Designing a minibinder for a winged helix-turn-helix protein

The target is a winged helix-turn-helix domain-containing protein from Bacteroidia.

Target sequence: MYKQDIKINSDLIWNLLSDVNALSIEEIEELTGYNEKFIYMALGWLLKENKILLTEKHGILYVESLKSDYSEMYF

Starting minibinder: SVMDEAKAVQNQFKEAFGEFAKAAQGSDEDKKALIRRFSNIIAKGNATLVKLRALYRKSTDGKERAEIKRSGRDIQIQIRLANAAKAYLAQ

The two are predicted to dock like this:
């Protein structure tokens, strides 16, 4: 697992969070196919850059973009 | 089935996302190849969404309807992410 890969994939994850509601770690894994360890490293990168917020609700950790234009997804 | 098609499309997105960091650090040819791959999967995803909407309109089982709606939502999000990945690679 390489530092550059983590940074590049963190940019992709940040784009995901900018377009949708707060997502749980499990949801990010389901959407991207990235393993949980890699997701946490990418989120650590984004947290250091002040791009995301981590929130706990009912024991579940959620991730959201600090500057997203939040909108609800419709089917 | 439409649900098997949806799962296959979702898996194709995830496989392509797994190649993103490598392609981003690769040659212009590597980037263009992944851009084309995303474009193909996006086309399949959009076609699958049409089928999922049709299946949803015919479905009367609450559990089935929830499953269809979840698959559609996930594919829509994956399409948006794939378009973002294409834009990143095209820079």
């Amino acid at each position: 697992m390489y530092k550059q890969d983590i940074k590049i994939n963190s940019d992709l994850i940040w784009n995901l969070l900018s377009d949708v509601n707060a997502l749980s770690i499990e949801e990010i894994e389901e959407l991207t196919g990235y393993n949980e360890k890699f997701i946490y490293m990418a989120l650590g990168w984004l947290l250091k850059e002040n791009k995301i917020l981590l929130t706990e609700k009912h024991g579940i950790l959620y991730v959201e973009s600090l500057k997203s234009d939040y909108s609800e997804m419709y089917f | 089935s439409v649900m098997d098609e949806a799962k296959a499309v979702q898996n194709q997105f995830k496989e392509a996302f797994g190649e993103f960091a490598k392609a981003a650090q690769g040659s212009d040819e590597d980037k263009k190849a992944l851009i084309r791959r995303f474009s193909n999967i996006i086309a399949k995803g959009n076609a699958t969404l049409v089928k999922l909407r049709a299946l949803y309109r015919k479905s009367t089982d609450g559990k089935e309807r929830a499953e269809i709606k979840r698959s559609g939502r996930d594919i829509q999000i994956q399409i948006r992410l794939a378009n973002a990945a294409k834009a990143y690679l095209a820079q």

All structures and changes in binding described here come from computation, not experiment.

Trial 1. R70Y/L81M changes two residues in the binder's third helix. R70 forms a salt bridge with target E30, and L81 rests against target L12 and L16. Computed binding goes down, so the starting design remains the running best. Y70 finds no lasting partner, while M81 keeps both leucine contacts and adds target T32, and binder I77 reaches target L16. The lost charge pair may outweigh the extra packing, but the two swaps cannot be judged separately.

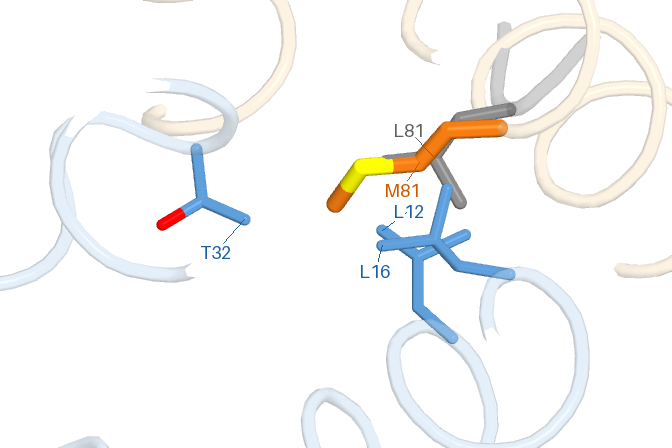
L81M, with the old side chain in gray, the new one in orange, and target L12, L16 and T32 in blue. In every panel, a dashed line is a polar contact in that particular model; the text follows the consensus of the predictions, so the two can differ.

Trial 2. In Y56W/R80M, the tyrosine in helix 2 has no regular partner on the target, and the arginine in helix 3 only grazes target D19. The pair is predicted to impair binding and is dropped. W56 meets target F75 and M80 lies against target D19 and M73, but binder A21 loses target I8 and binder A84 loses target N15. The new contacts may come at the price of a poorer fit elsewhere.

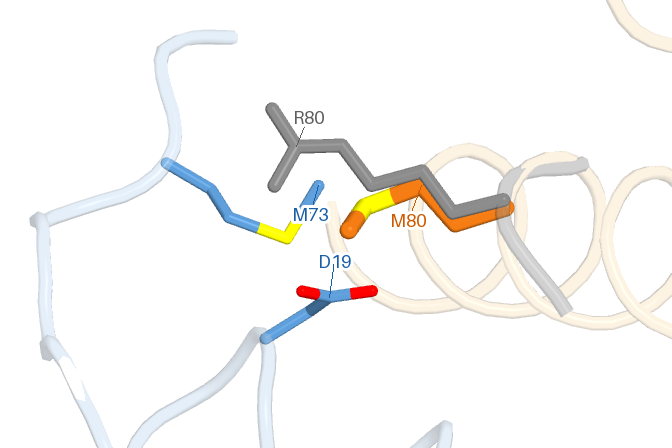
R80M beside target D19 and M73.

Trial 3. A24G removes a methyl group in helix 1 that touches target I8. The swap is expected to reduce affinity and is not kept. G24 merely brushes target D5 and I8. Binder A21 trades those same two residues for target Y34, and binder Q25 loses its hydrogen bond to D5, although binder Y88 gains one to target D11. The methyl probably helps seat this part of the helix, and glycine's flexibility may also weaken the helix itself.

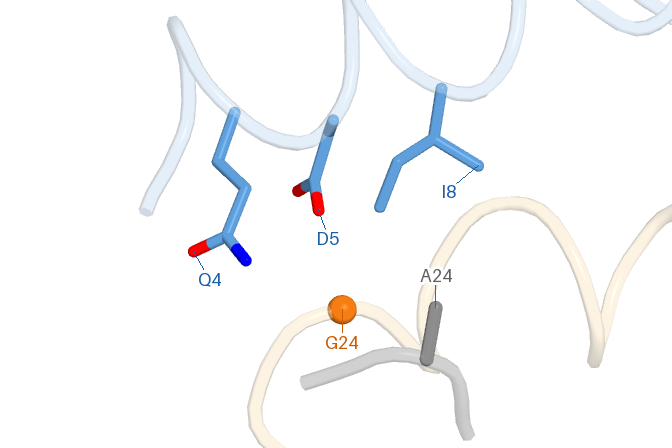
A24G near target Q4, D5 and I8, with the old binder superimposed on the new pose.

Trial 4. K14Q/R53K replaces a helix 1 lysine lying against target T32 and G33, and a helix 2 arginine that does not consistently reach the target. Computed binding is about the same, and the running best stands. Q14 keeps both contacts and adds a hydrogen bond to the backbone of target E30, while K53 stays unengaged. The new bond may be worth little more than the bonds to water that it replaces.

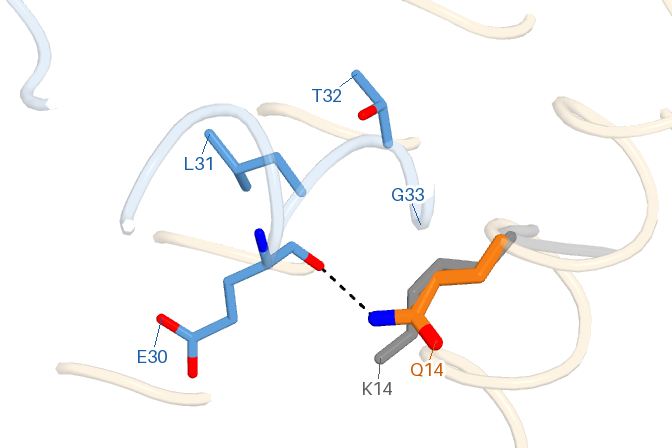
K14Q with target E30, L31, T32 and G33.

Trial 5. K14R/R53K again replaces the lysine beside target T32 and G33 and the unengaged arginine. No real change in affinity is predicted, so neither swap is carried forward. Like glutamine, R14 holds the old contacts and bonds to the backbone of target E30, and this time K53 touches target F75. Position 14 seems to accept a long polar side chain whether it is neutral or positive.

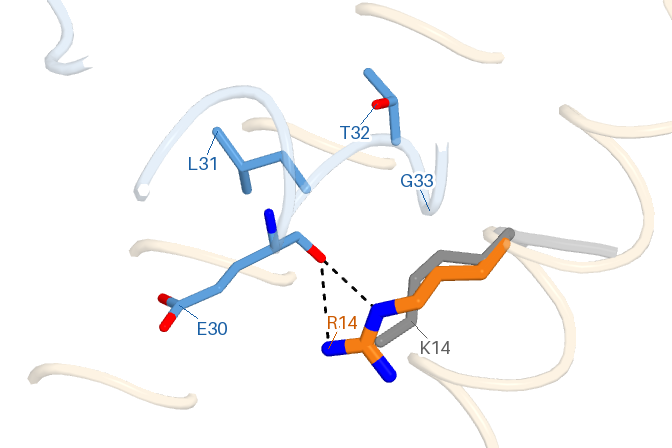
K14R with target E30, L31, T32 and G33.

Trial 6. D74N turns an acid in helix 3 into an amide. The aspartate leans on target L31 and sits near target E30, which is also negative. Computed binding goes up, and this design becomes the running best. N74 keeps the L31 contact and forms a hydrogen bond with E30. Because the two side chains have almost the same shape, the gain likely comes from replacing charge repulsion with a hydrogen bond donor.

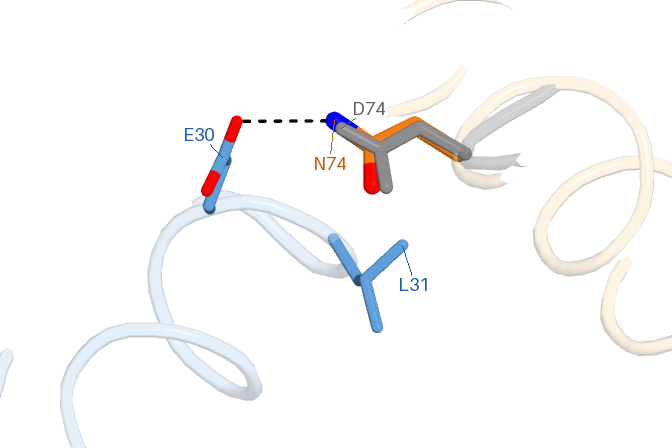
D74N next to target E30 and L31.

Trial 7. Q25E/L52Y is made on the design carrying N74. Q25, in helix 1, contacts target Q4 and I8 and hydrogen-bonds to target D5, while L52, in helix 2, touches target F75. Together the swaps are expected to reduce affinity, and they are set aside. Y52 still touches F75. E25 keeps its packing and bonds to Q4, but puts a negative charge beside D5. Repulsion is a plausible cause, though the tyrosine may contribute.

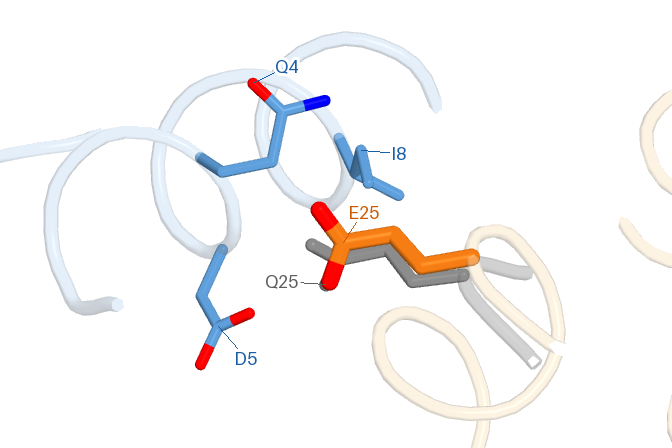
Q25E among target Q4, D5 and I8.

Trial 8. Q25K puts a positive charge in place of the same glutamine, next to target Q4, D5 and I8. Computed binding hardly moves, and the running best keeps Q25. K25 preserves the packing and forms a salt bridge with D5. A charge pair need not beat an existing hydrogen bond, perhaps because charged groups pay more to shed their water.

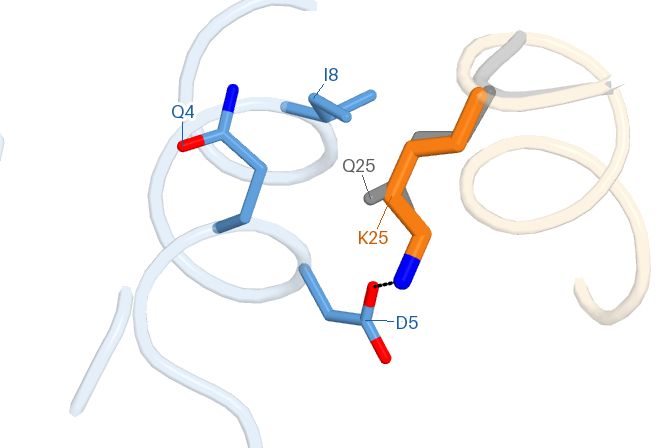
Q25K among target Q4, D5 and I8.

Trial 9. N74M/L81P alters helix 3, where N74 bonds to target E30 and touches target L31, and L81 covers target L12 and L16. The combination is predicted to impair binding and is discarded. M74 lies against E30 and L31 without the hydrogen bond. P81 touches both leucines and target N15, and binder F17 also reaches L12. Proline lacks the backbone NH that a helix relies on, so helix strain, the missing bond to E30, or both could be responsible.

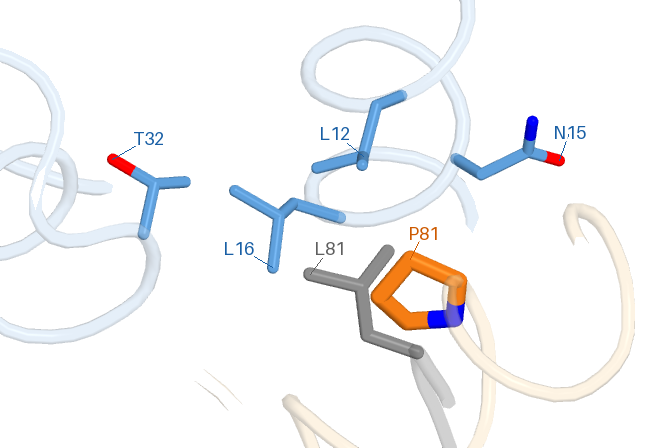
L81P with target L12, N15, L16 and T32.

Trial 10. F20W enlarges a helix 1 ring that sits against target I8 and L12. Computed binding goes down, and phenylalanine stays. W20 touches the same two residues, while binder A21 loses target D5 and binder Q76 picks up target M73. These shifts suggest that the bulkier ring changes how the binder sits, without finding new partners of its own.

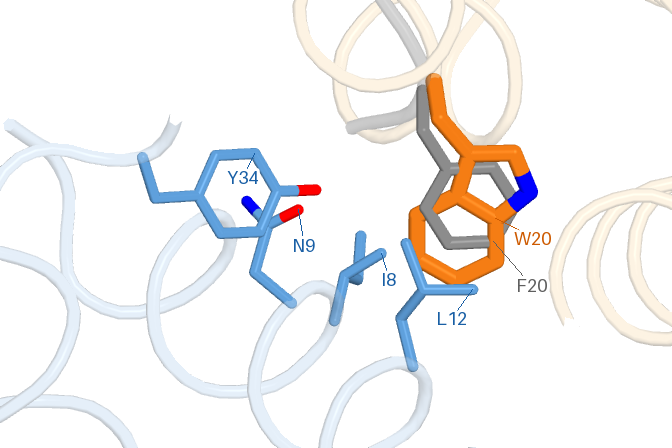
F20W with target I8, N9, L12 and Y34.

Trial 11. K14Q is now tried alone, on a running best in which the lysine contacts target L31, T32 and G33. Expected affinity is essentially unchanged, and the swap is not adopted. Q14 again bonds to the backbone of target E30 and keeps T32 and G33. It gives up L31, which binder Q78 now leans against. This supports the inference that position 14 does not need a positive charge.

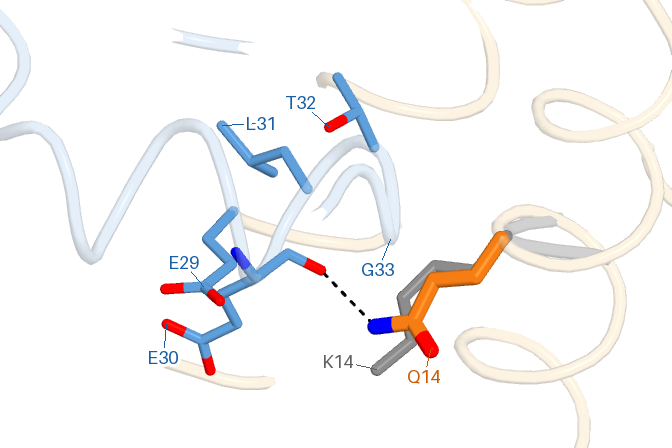
K14Q along target residues E29 to G33.

Trial 12. F17L/Q78N shrinks two side chains. F17, in helix 1, lies against target T32 and Y34 and makes a backbone hydrogen bond to Y34. Q78, in helix 3, bonds to the backbone of target L31. Computed binding goes down sharply, and the running best is retained. Both new residues keep those contacts, but binder A21 loses target I8, and binder K14 exchanges its L31 contact for a bond to the backbone of target E30. These changes hardly explain so large a drop. Smaller side chains may fit less snugly, but neither swap is isolated here.

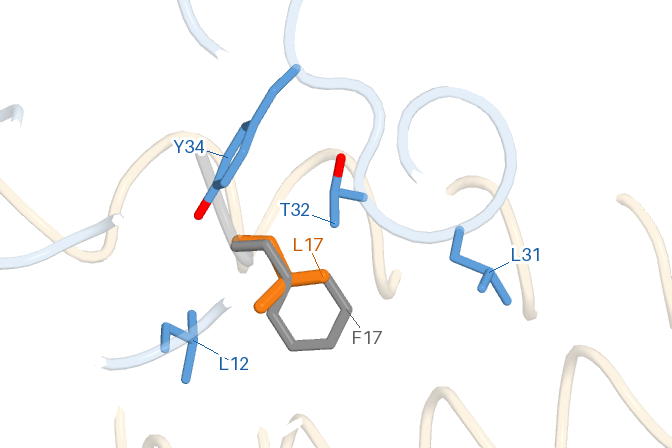
F17L with target L12, L31, T32 and Y34.

Trial 13. Y88W acts near the end of helix 3, where the tyrosine of the running best only skims target I8 and D11. Predicted binding stays about level, and Y88 remains. W88 makes just a glancing contact with D11. The position probably lies too near the edge of the interface for a larger ring to matter.

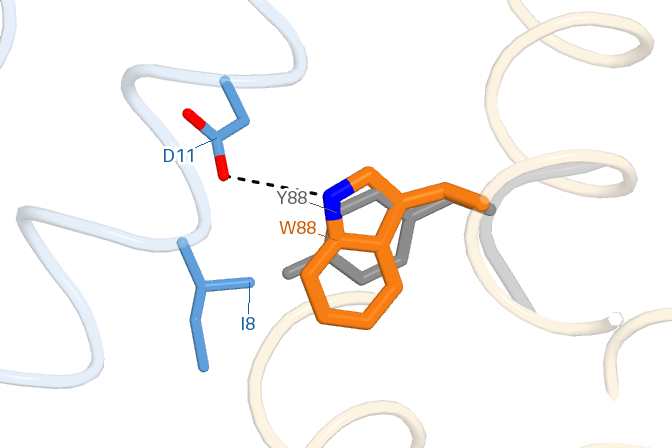
Y88W near target I8 and D11.

Trial 14. R73Q replaces a helix 3 arginine that forms a salt bridge with target E27. The swap is expected to leave affinity much as it is, and it is not taken up. Binder Q73 loses the bridge and only brushes target M73 and F75. That charge pair apparently contributes little, as is common for salt bridges exposed to water.

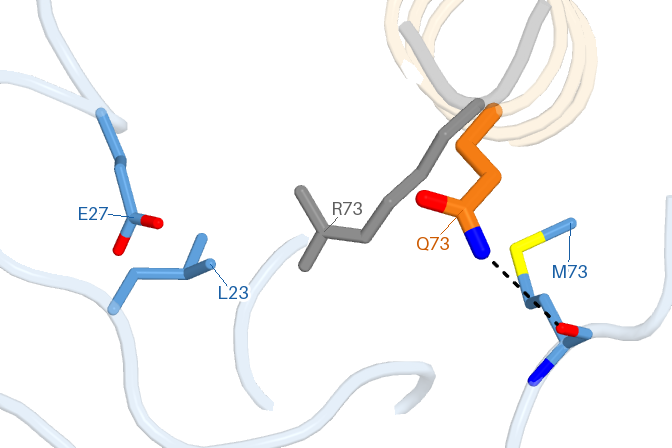
Binder R73Q with target L23, E27 and M73.

Trial 15. K14E/R80L reverses one positive charge and removes another. K14 touches target L31, T32 and G33, while R80, in the running best, contacts target M73 and forms a salt bridge with target D19. The pair is predicted to impair binding severely and is rejected. The binder can no longer be placed reliably on the target, so there are no new contacts to interpret. E14 might be repelled by target E29 and E30, and leucine is a poor partner for D19, but both explanations are conjecture.

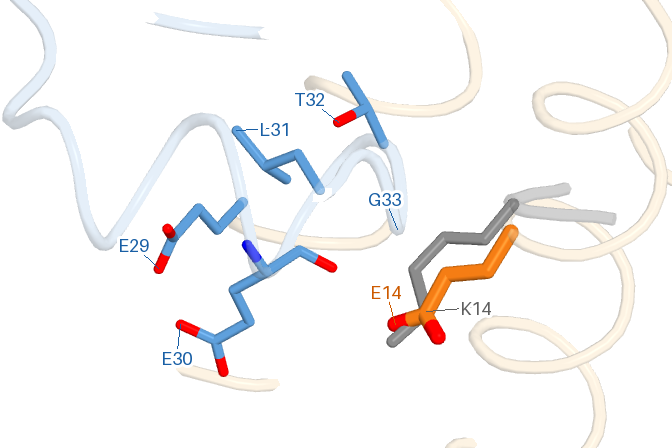
K14E along target residues E29 to G33.

Trial 16. I77F puts an aromatic ring in helix 3, where isoleucine nestles against target V20 and L31. Computed binding goes down, so I77 is kept. F77 has the same two partners, and the contacts alone do not account for the loss. A compact, branched side chain may simply suit this hydrophobic patch better than a broad, flat one.

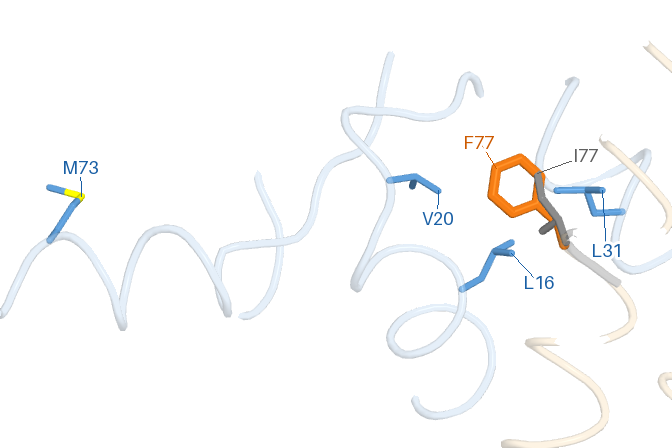
I77F with target L16, V20, L31 and M73.

Trial 17. G18N/R80N introduces two asparagines. G18, in helix 1, scarcely reaches target Y34, and R80 has its salt bridge to target D19 and its contact with target M73. The swaps are expected to enhance affinity, and both join N74 in the running best. N18 lies against Y34 and hydrogen-bonds to the backbone of target T32 and G33, while N80 hydrogen-bonds to D19. The new hold on the target's loop around G33 is an appealing explanation, with N80 preserving a polar link to D19, but the credit cannot be divided.

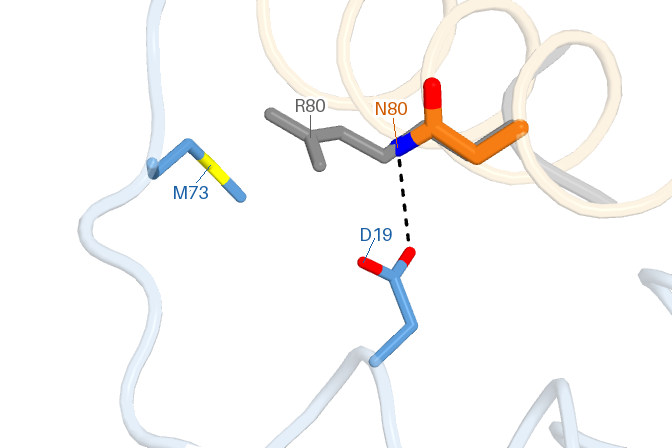
R80N beside target D19 and M73.

Trial 18. R70K, made on this new running best, exchanges the arginine paired with target E30 for lysine. Computed binding shows no clear change, and R70 stays. K70 forms the same salt bridge. Taken with trial 1, this suggests that a positive charge matters more here than which side chain carries it.

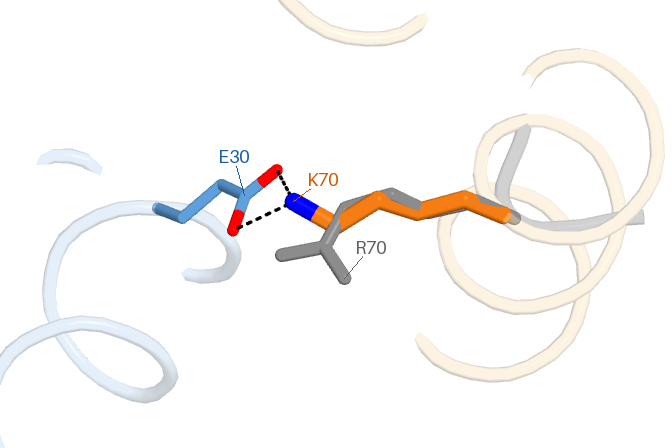
R70K opposite target E30.

Trial 19. F17M substitutes a flexible chain for phenylalanine, which now rests on target T32 and makes a backbone hydrogen bond to target Y34. The swap is expected to reduce affinity greatly and is not kept. M17 retains the backbone bond but loses the T32 contact, while binder R73 gains a salt bridge with target E27. Since the leucine variant in trial 12 also fares badly despite touching T32, the ring's size and rigidity probably matter beyond simply making contact.

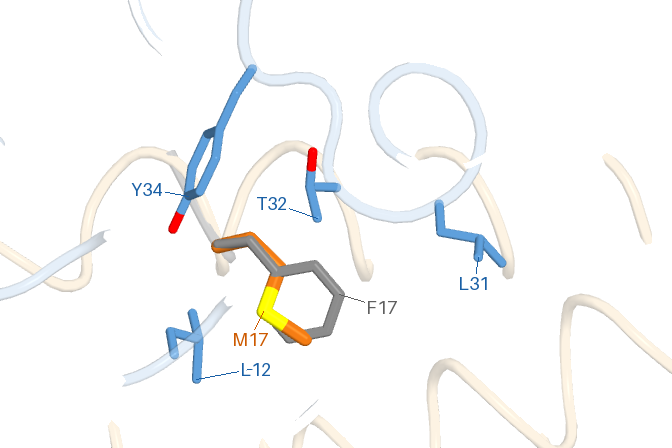
F17M with target L12, L31, T32 and Y34.

The overall best is the design from trial 17. It carries G18N/D74N/R80N, which together are predicted to improve binding greatly over the start, and its interface is modelled with confidence.

Final minibinder: SVMDEAKAVQNQFKEAFNEFAKAAQGSDEDKKALIRRFSNIIAKGNATLVKLRALYRKSTDGKERAEIKRSGRNIQIQINLANAAKAYLAQ

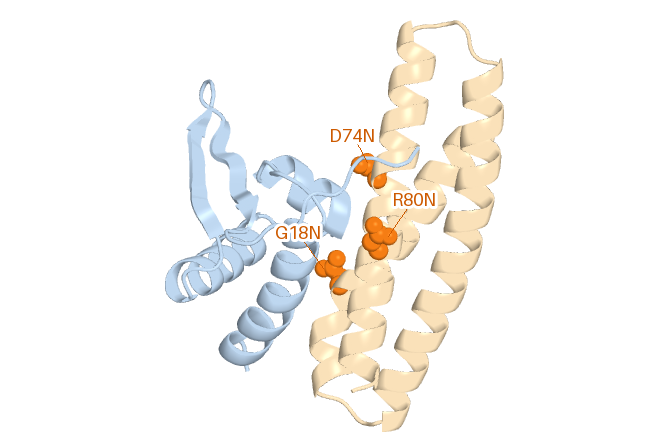
The whole final complex, with the target in pale blue, the binder in pale orange, and side chains that differ from the start as orange spheres.

The predictions favor a binder whose first and third helices present closely fitted hydrophobic side chains. Binder F17 sits on target T32, F20 on target I8 and L12, A21 and A24 on target I8, I77 on target V20 and L31, and L81 on target L12, N15 and L16. Single swaps support phenylalanine over methionine at 17 most strongly, and also phenylalanine over tryptophan at 20, alanine over glycine at 24, and isoleucine over phenylalanine at 77.

Around this core, the predictions favor neutral hydrogen bond donors facing the target's acids and exposed backbone. The clearest case is binder N74 opposite target E30. Binder N18, at the backbone of target T32 and G33, and N80, at target D19, are supported as a pair, while binder Q25 and Q78 keep their bonds to target D5 and the L31 backbone. Either arginine or lysine serves at binder position 70. There is also latitude for glutamine or arginine at 14, lysine at 25, glutamine at 73 and tryptophan at 88, though none raises computed binding.

The predictions argue against an acid at binder position 74 and, less certainly, at 14 and 25, all of which lie near target acids. Methionine or proline at 81 and hydrophobic residues at 80 also look unfavorable, although each appears only alongside another swap. On this target, computed binding seems to depend more on a close fit and compatible polar partners than on added bulk or extra contacts.